A tryptophan on a helix, with a glutamine one turn away and a set of strands alongside, marks this binding site on a carbonic anhydrase from Candidatus Falkowbacteria. The binder is a 114-residue nanobody. All structures and outcomes here are computed predictions, untested by experiment.

Target: MSHTCNSLLLTCIDFRFNEAIRDWAKEQGLIKDFDLVSLAGAQKNFLDEDTKSVALKQLEISSRLHGIKTVLLVAHQDCGAYGGSKAFASWDEEKAKYAEDLEKAESLIKERFSILAVRKLILTFDANMNVELKEILKP

Starting nanobody: QVQLVETGGGLVQPGGSLRLSCTASGFTVSGRIMTWYRQAPGKQRELVAVIGGRSGYTNYTDSVRGRFTISRDNTKNMVYLQMNSLKPEDTAVYYCNVLSHNSWGQGTQVTVSS

Backbone model:
């Protein structure tokens, strides 16, 4: 049987978002077509020497064994590895920090795996405390 | 079978406008992350705009922010890219795509020349 999938989705261990991530993946047509990696702090794992080799190894394995072409880096609002939302003066500042670290992680990934596409998303709460994944872009 | 068909390209003078259309079939665009990419001669394909989620949120690269607007019509299953204040550096073949799919249509050529 073929054992290939198109994507690897890397997200945090934060239990509040497990259902939202699965529902989102279903809505995007990704079910049975992505590897899941859940590490505390998500994108931050690429930026910490203690965890970097483990995070990169997951990408190597999924690329080699499953033929992934895309990495979905998923940050989330109120992330405990960053001290939660209260560690920031505003959502704009919090979001900017996640975006900065997502871009650093993307750069490291592209340096090591030049053929992989990297997509960056942030899980955010809406006004009703529902969760949405929103993609961010950088020039 | 997923298909994406781009139309609306053409030749335009700097400062001009074009509206690109993407007709999707084999899936519904509602809730899906849909993107416009472009590829200039001799360059790699690059993301320029994204629309997605239940909210229809949008994001853009800095080079097009404020000039381009991505939108969708869920009832017609279409995605659009309104391009204003066009510059010669916007010259490229434009493609639309859906996050979960890794194939490309023919694209539509946009040429901005004085």
């Amino acid at each position: 049987m073929s054992h290939t999938c198109n994507s690897l989705l890397l997200t945090c261990i934060d239990f509040r978002f497990n259902e939202a991530i699965r529902d989102w993946a279903k809505e995007q047509g990704l079910i049975k077509d992505f590897d899941l990696v859940s590490l505390a702090g998500a994108q931050k794992n690429f930026l910490d020497e203690d965890t970097k080799s483990v995070a990169l190894k997951q990408l190597e394995i999924s690329s080699r064994l499953h033929g992934i072409k895309t990495v979905l880096l998923v940050a989330h609002q109120d992330c405990g590895a960053y001290g939660g939302s209260k560690a920031f003066a505003s959502w704009d500042e919090e979001k900017a920090k996640y975006a900065e670290d997502l871009e650093k992680a993307e750069s490291l990934i592209k340096e090591r795996f030049s053929i992989l596409a990297v997509r960056k998303l942030i899980l955010t709460f809406d006004a009703n405390m529902n969760v949405e994944l929103k993609e961010i872009l950088k020039p | 079978q997923v298909q994406l068909v781009e139309t609306g390209g053409g030749l335009v003078q700097p400062g001009g406008s074009l509206r690109l259309s993407c007709t999707a079939s084999g899936f519904t665009v509602s809730g899906r992350i849909m993107t416009w990419y472009r590829q200039a001669p001799g360059k790699q394909r690059e993301l320029v705009a994204v629309i997605g989620g239940r909210s229809g949120y949008t994001n853009y690269t800095d080079s097009v922010r404020g000039r381009f607007t991505i939108s969708r019509d869920n009832t017609k299953n279409m995605v659009y890219l309104q391009m204003n204040s066009l510059k010669p550096e916007d010259t490229a073949v434009y493609y639309c795509n859906v996050l979960s799919h890794n194939s490309w249509g023919q694209g539509t050529q946009v040429t901005v020349s004085s």

Numbering runs sequentially along each chain, without an antibody scheme. The binder's CDR1 and CDR3 loops meet the target's Trp24 and Gln28, CDR2 follows the target strand from Glu132 to Glu135, and the framework reaches target Arg119 and Leu137.

## Trial 1: Ile33 to Phe

Q: Binder Ile33, in CDR1, rests on target Trp24, and its backbone hydrogen-bonds to Gln28. Would phenylalanine in its place help or hurt predicted binding?

A: Help. The ring keeps both contacts and adds packing against target Gln28 and Leu133, probably filling a hydrophobic patch more fully. Binder Leu99 gains target Leu30, while binder Tyr37 loses its hydrogen bond to target Arg119. This becomes the running best.

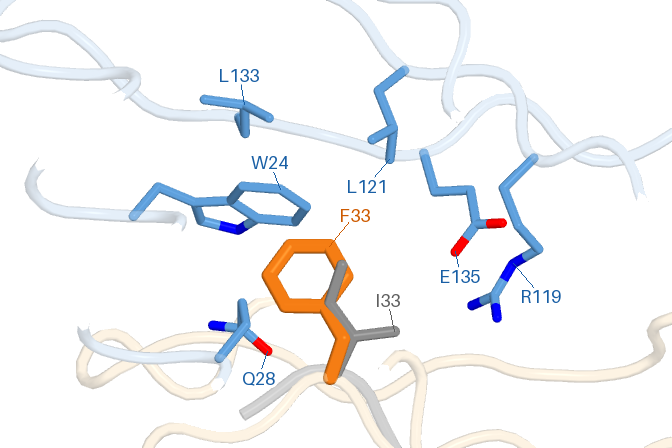
Phenylalanine (orange) in place of binder Ile33 (gray), with target residues including Trp24, Gln28 and Leu133 in blue. In every panel, a dashed line is a polar contact in that particular model; the discussion ignores those that don't recur across predictions.

## Trial 2: Tyr57 to Val

Q: Binder Tyr57, in CDR2, lies against target Lys134 and hydrogen-bonds to Glu135's backbone. What verdict describes the predicted effect of valine in its place?

A: Decline. The drop is steep, and no reliable pose emerges. Valine probably lacks tyrosine's reach along the strand.

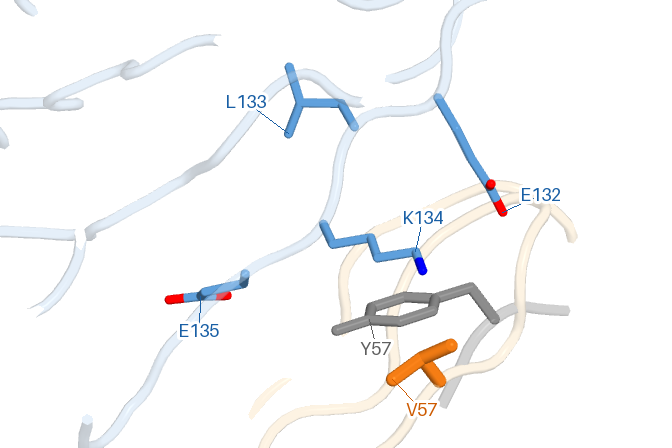
Valine in place of Tyr57, beside target Lys134 and Glu135.

## Trial 3: Gly53 to Arg

Q: Binder Gly53, in CDR2, has no consistent target contact. Will arginine in its place make the binder engage more strongly?

A: No, far less strongly in the prediction, which cannot settle on a pose. The loop may need glycine's small size or backbone freedom.

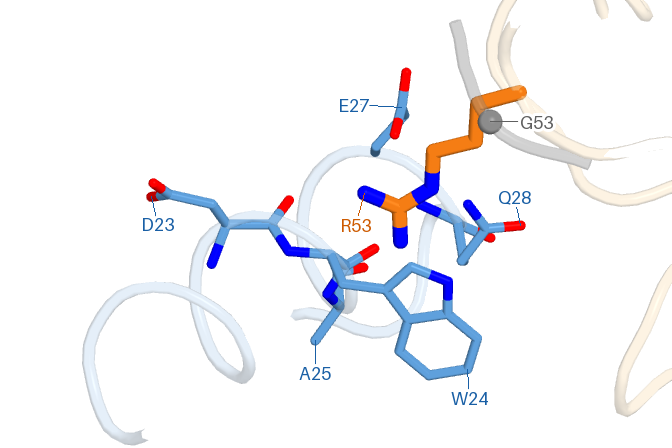
Arginine in place of Gly53, overlaid on the earlier pose near target Trp24 and Glu27.

## Trial 4: Gly53 to Ser

Q: Does the binder attach better with serine in place of its noncontacting Gly53?

A: No, it is predicted to attach much less well, and its placement is uncertain. Even a small side chain seems to disturb this loop.

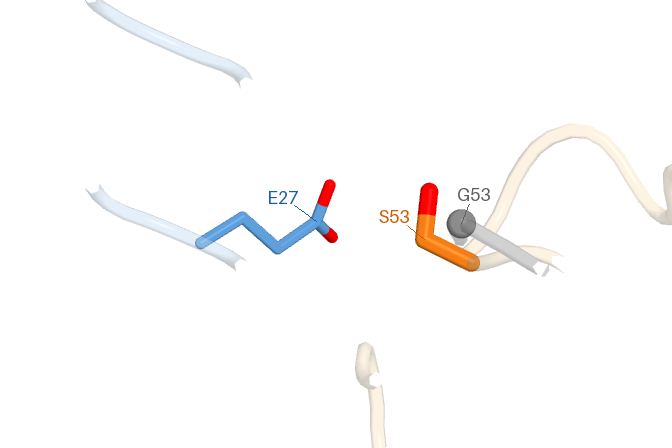
Serine in place of Gly53, overlaid on the earlier pose near target Glu27.

## Trial 5: Phe33 to Tyr

Q: Binder Phe33 touches target Trp24, Gln28 and Leu133. Would tyrosine in its place help or hurt?

A: Hurt, and badly, by prediction. Tyrosine keeps those contacts and adds a hydrogen bond to Leu133's backbone, but binder Ser55, Thr61 and Leu99 lose target Glu132, Leu137 and Leu30, respectively. Accommodating the hydroxyl may nudge the wider interface out of line.

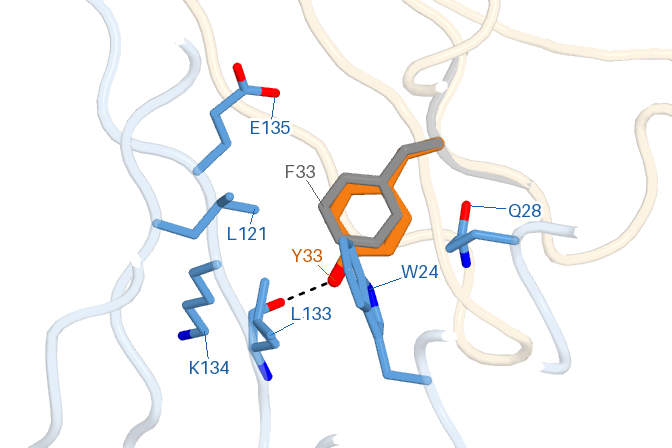
Tyrosine in place of Phe33, with target Trp24, Gln28 and Leu133.

## Trial 6: Gly53 to Lys

Q: What is the computed effect of lysine in place of binder Gly53, which has no regular target partner?

A: Decline. It is a large one, with no convincing pose, again suggesting crowding or loop strain.

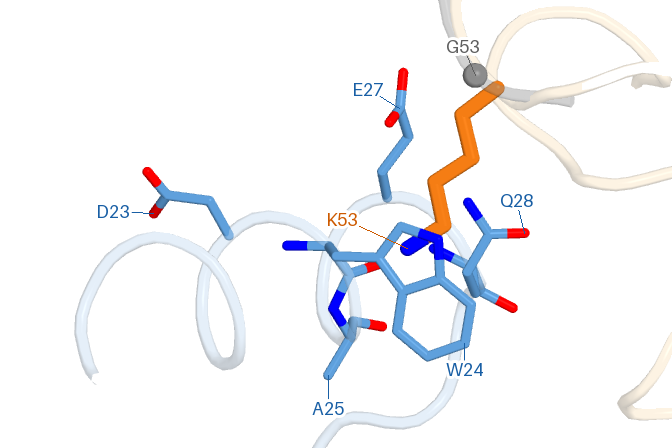
Lysine in place of Gly53, overlaid on the earlier pose near target Asp23 and Glu27.

## Trial 7: Arg32 to Gln

Q: Binder Arg32, in CDR1, hydrogen-bonds to the backbones of target Glu27 and Gln28 and leans on Gln28. Will glutamine in its place strengthen engagement?

A: No, predicted engagement is far weaker, without a dependable pose. Arginine's long, positive side chain probably suits the exposed carbonyls at this helix end.

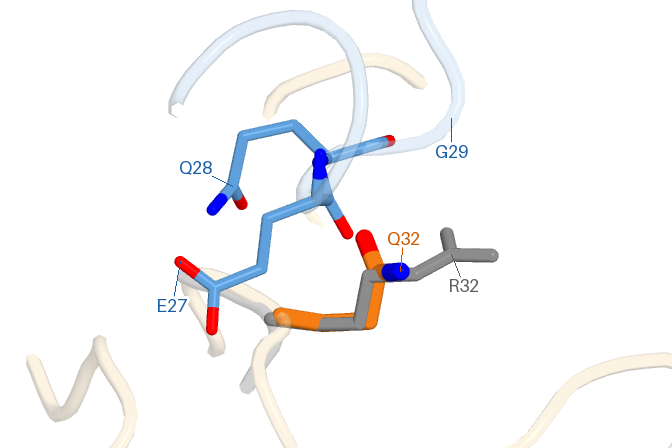
Glutamine in place of Arg32, overlaid on the earlier pose beside target Glu27 and Gln28.

## Trial 8: Gly53 to Leu

Q: With leucine in place of binder Gly53, which makes no lasting contact, does the nanobody attach better?

A: No, modelled attachment is much poorer. The binder adopts another pose, with Leu53's backbone hydrogen-bonding to target Glu103. Charged, polar and greasy replacements all fare badly, pointing to a need for glycine itself.

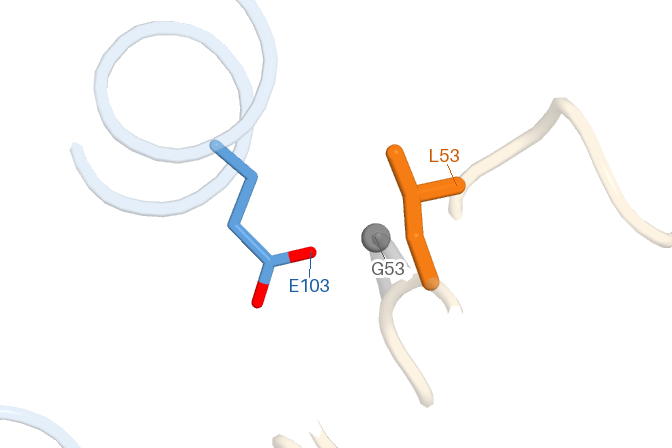
Leucine in place of Gly53 near target Glu103, with the old binder overlaid on the new pose.

## Trial 9: Arg32 to Phe

Q: Would phenylalanine in place of binder Arg32, the partner of target Glu27 and Gln28, help or hurt?

A: Hurt. Predicted binding falls sharply and the pose becomes uncertain. The ring offers bulk but cannot donate hydrogen bonds, which the helix end likely wants.

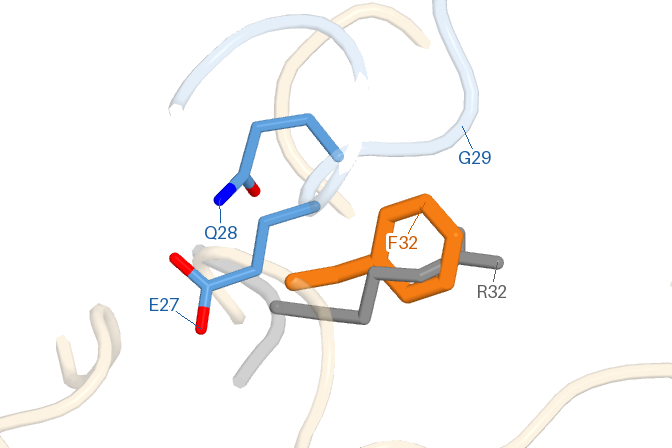
Phenylalanine in place of Arg32, overlaid on the earlier pose beside target Glu27 and Gln28.

## Trial 10: Leu99 to Ala

Q: Binder Leu99, in CDR3, nestles among target Trp24, Gln28, Leu30 and Arg119. Which word sums up the prediction for alanine in its place?

A: Decline. The loss is severe, with no trustworthy pose. A lone methyl group probably leaves a gap where leucine fits snugly.

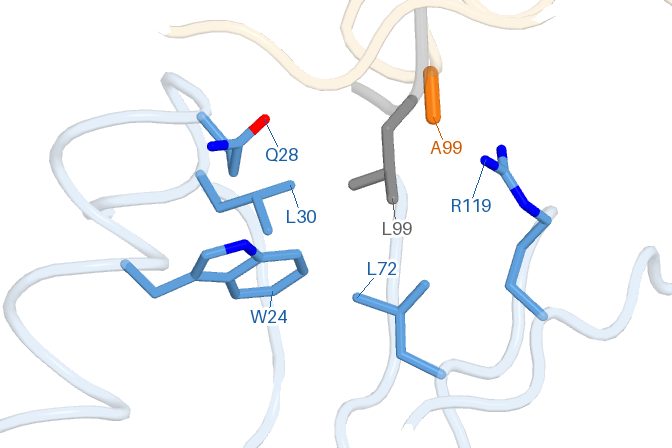
Alanine in place of Leu99, overlaid on the earlier pose among target Trp24, Leu30 and Arg119.

## Trial 11: Val50 to Gly

Q: Binder Val50, in CDR2, sits against target Leu137. Will glycine in its place let the binder engage more strongly?

A: No, less strongly, as modelled. Glycine only grazes Leu137, and binder Leu99 loses target Leu30. The missing hydrophobic packing apparently outweighs new contacts from binder Phe33 to target Lys134 and binder Tyr37 to target Arg119.

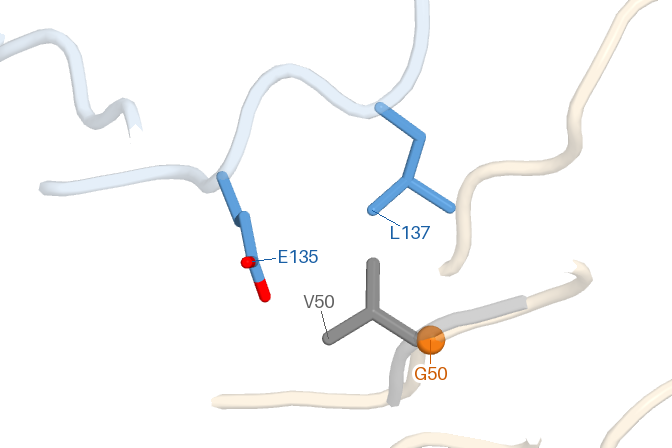
Glycine in place of Val50, beside target Glu135 and Leu137.

## Trial 12: Gly31 to Glu

Q: Binder Gly31, in CDR1, hydrogen-bonds through its backbone to target Gln28. Is attachment better with glutamate in its place?

A: No, it is predicted to be about as before. The pose changes and glutamate finds no consistent partner, so the contacts do not explain the tie. The running best keeps Gly31.

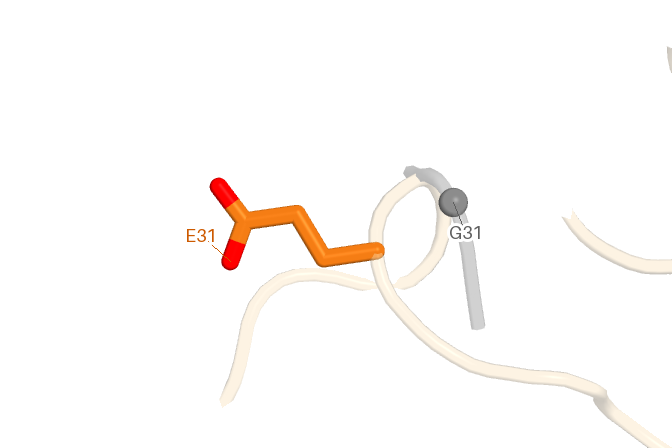
Glutamate in place of Gly31, with the old binder overlaid on the new pose and no target residue close enough to draw.

## Trial 13: Ser100 to Ala

Q: Binder Ser100, in CDR3, hydrogen-bonds to the backbone of target Gln28. Would alanine in its place help or hurt predicted binding?

A: Help. That bond goes, but Ala100's backbone bonds to target Asn6. Binder Tyr37 regains target Arg119, while binder Leu99 loses target Leu30. Dropping the hydroxyl may let CDR3 settle more comfortably. The swap joins Phe33 in the running best.

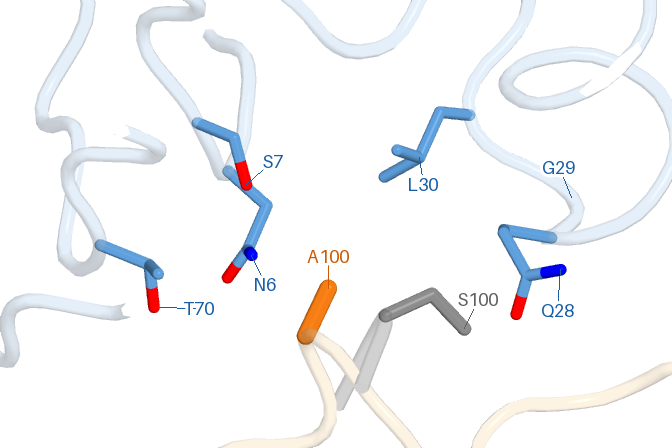
Alanine in place of Ser100, near target Asn6 and Gln28.

## Trial 14: Leu99 to Phe

Q: Binder Leu99 now touches target Trp24, Gln28 and Arg119. What is expected from phenylalanine in its place?

A: Decline. The ring keeps Trp24 and Arg119 and reaches target Leu30 and Leu72, but leaves Gln28. Binder Phe33 gains target Glu135, and binder Asn102 loses target Lys69. The extra bulk may displace CDR3.

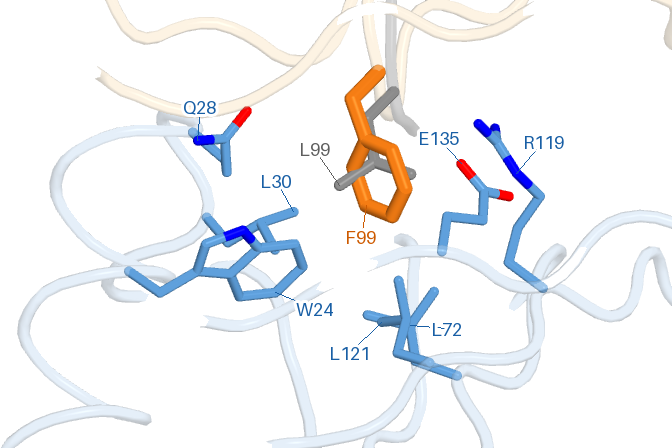
Phenylalanine in place of Leu99, among target Trp24, Leu30, Leu72 and Arg119.

## Trial 15: Phe33 to Val

Q: Binder Phe33 now lies against target Trp24 and Gln28. Will valine in its place give stronger engagement?

A: No, computed engagement is far weaker, with no settled pose. Valine is probably too small to cover this patch.

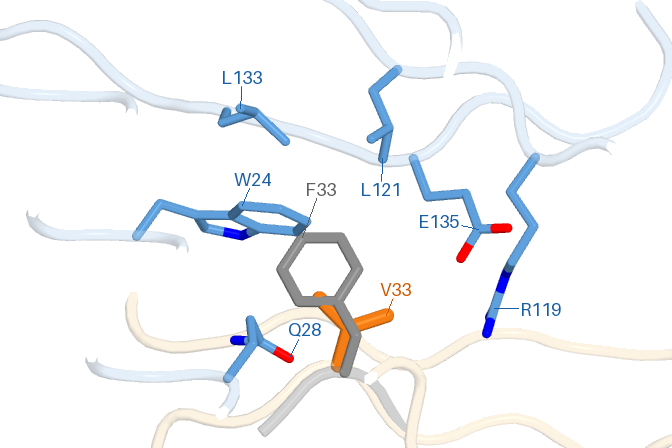
Valine in place of Phe33, near target Trp24 and Gln28.

## Trial 16: Tyr57 to His

Q: Does the binder attach better with histidine in place of its Tyr57, which still meets target Lys134 and Glu135?

A: No, it is expected to attach far less well, and no clear pose forms. Though aromatic and polar, histidine may be too short to reproduce tyrosine's contacts.

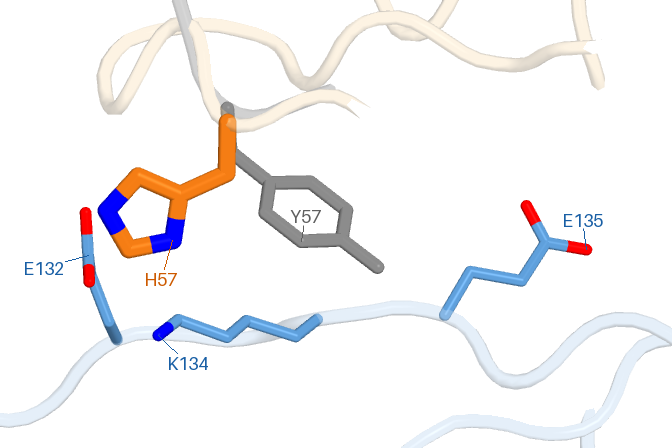
Histidine in place of Tyr57, overlaid on the earlier pose beside target Lys134 and Glu135.

## Trial 17: Asn59 to Met

Q: Binder Asn59, in CDR2, hydrogen-bonds to the backbone of target Glu135. Would methionine in its place help or hurt?

A: Hurt, heavily, in the prediction. The binder shifts to a pose where Met59 touches target Asp92 and Lys95. Losing the amide probably removes an anchor to the strand.

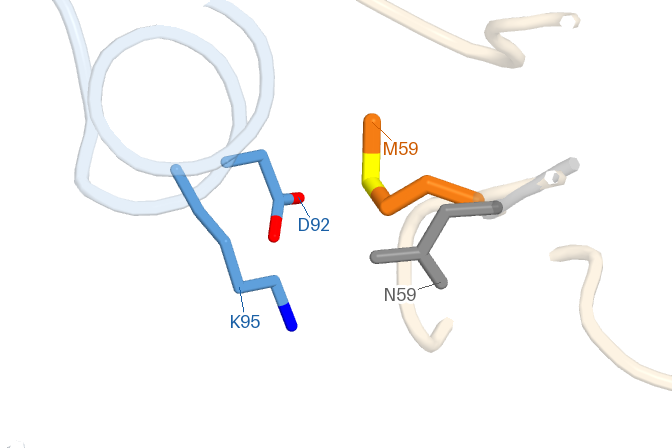
Methionine in place of Asn59 near target Asp92 and Lys95, with the old binder overlaid on the new pose.

## What this target wants

The best design carries phenylalanine in place of Ile33 and alanine in place of Ser100. It is predicted to bind better than the start, with moderate confidence in its interface.

Final nanobody: QVQLVETGGGLVQPGGSLRLSCTASGFTVSGRFMTWYRQAPGKQRELVAVIGGRSGYTNYTDSVRGRFTISRDNTKNMVYLQMNSLKPEDTAVYYCNVLAHNSWGQGTQVTVSS

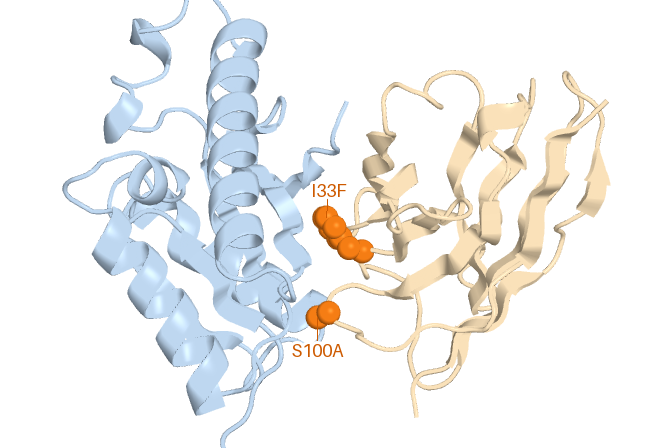
The final complex, with the target pale blue, the binder pale orange and the changed side chains, Phe33 and Ala100, as orange spheres.

Around target Trp24, the predictions favor well-fitted hydrophobic side chains: phenylalanine at binder position 33 and leucine at 99, with alanine next door at 100. They also favor binder Val50 against target Leu137, and polar groups that reach the target's backbone: binder Arg32 at the helix end, and Tyr57 and Asn59 along the strand.

They argue against shrinking the hydrophobic anchors, replacing those polar side chains, or giving binder Gly53 a side chain. An added contact is no guarantee either: tyrosine at binder position 33 and phenylalanine at 99 both find new interactions, yet weaken predicted binding.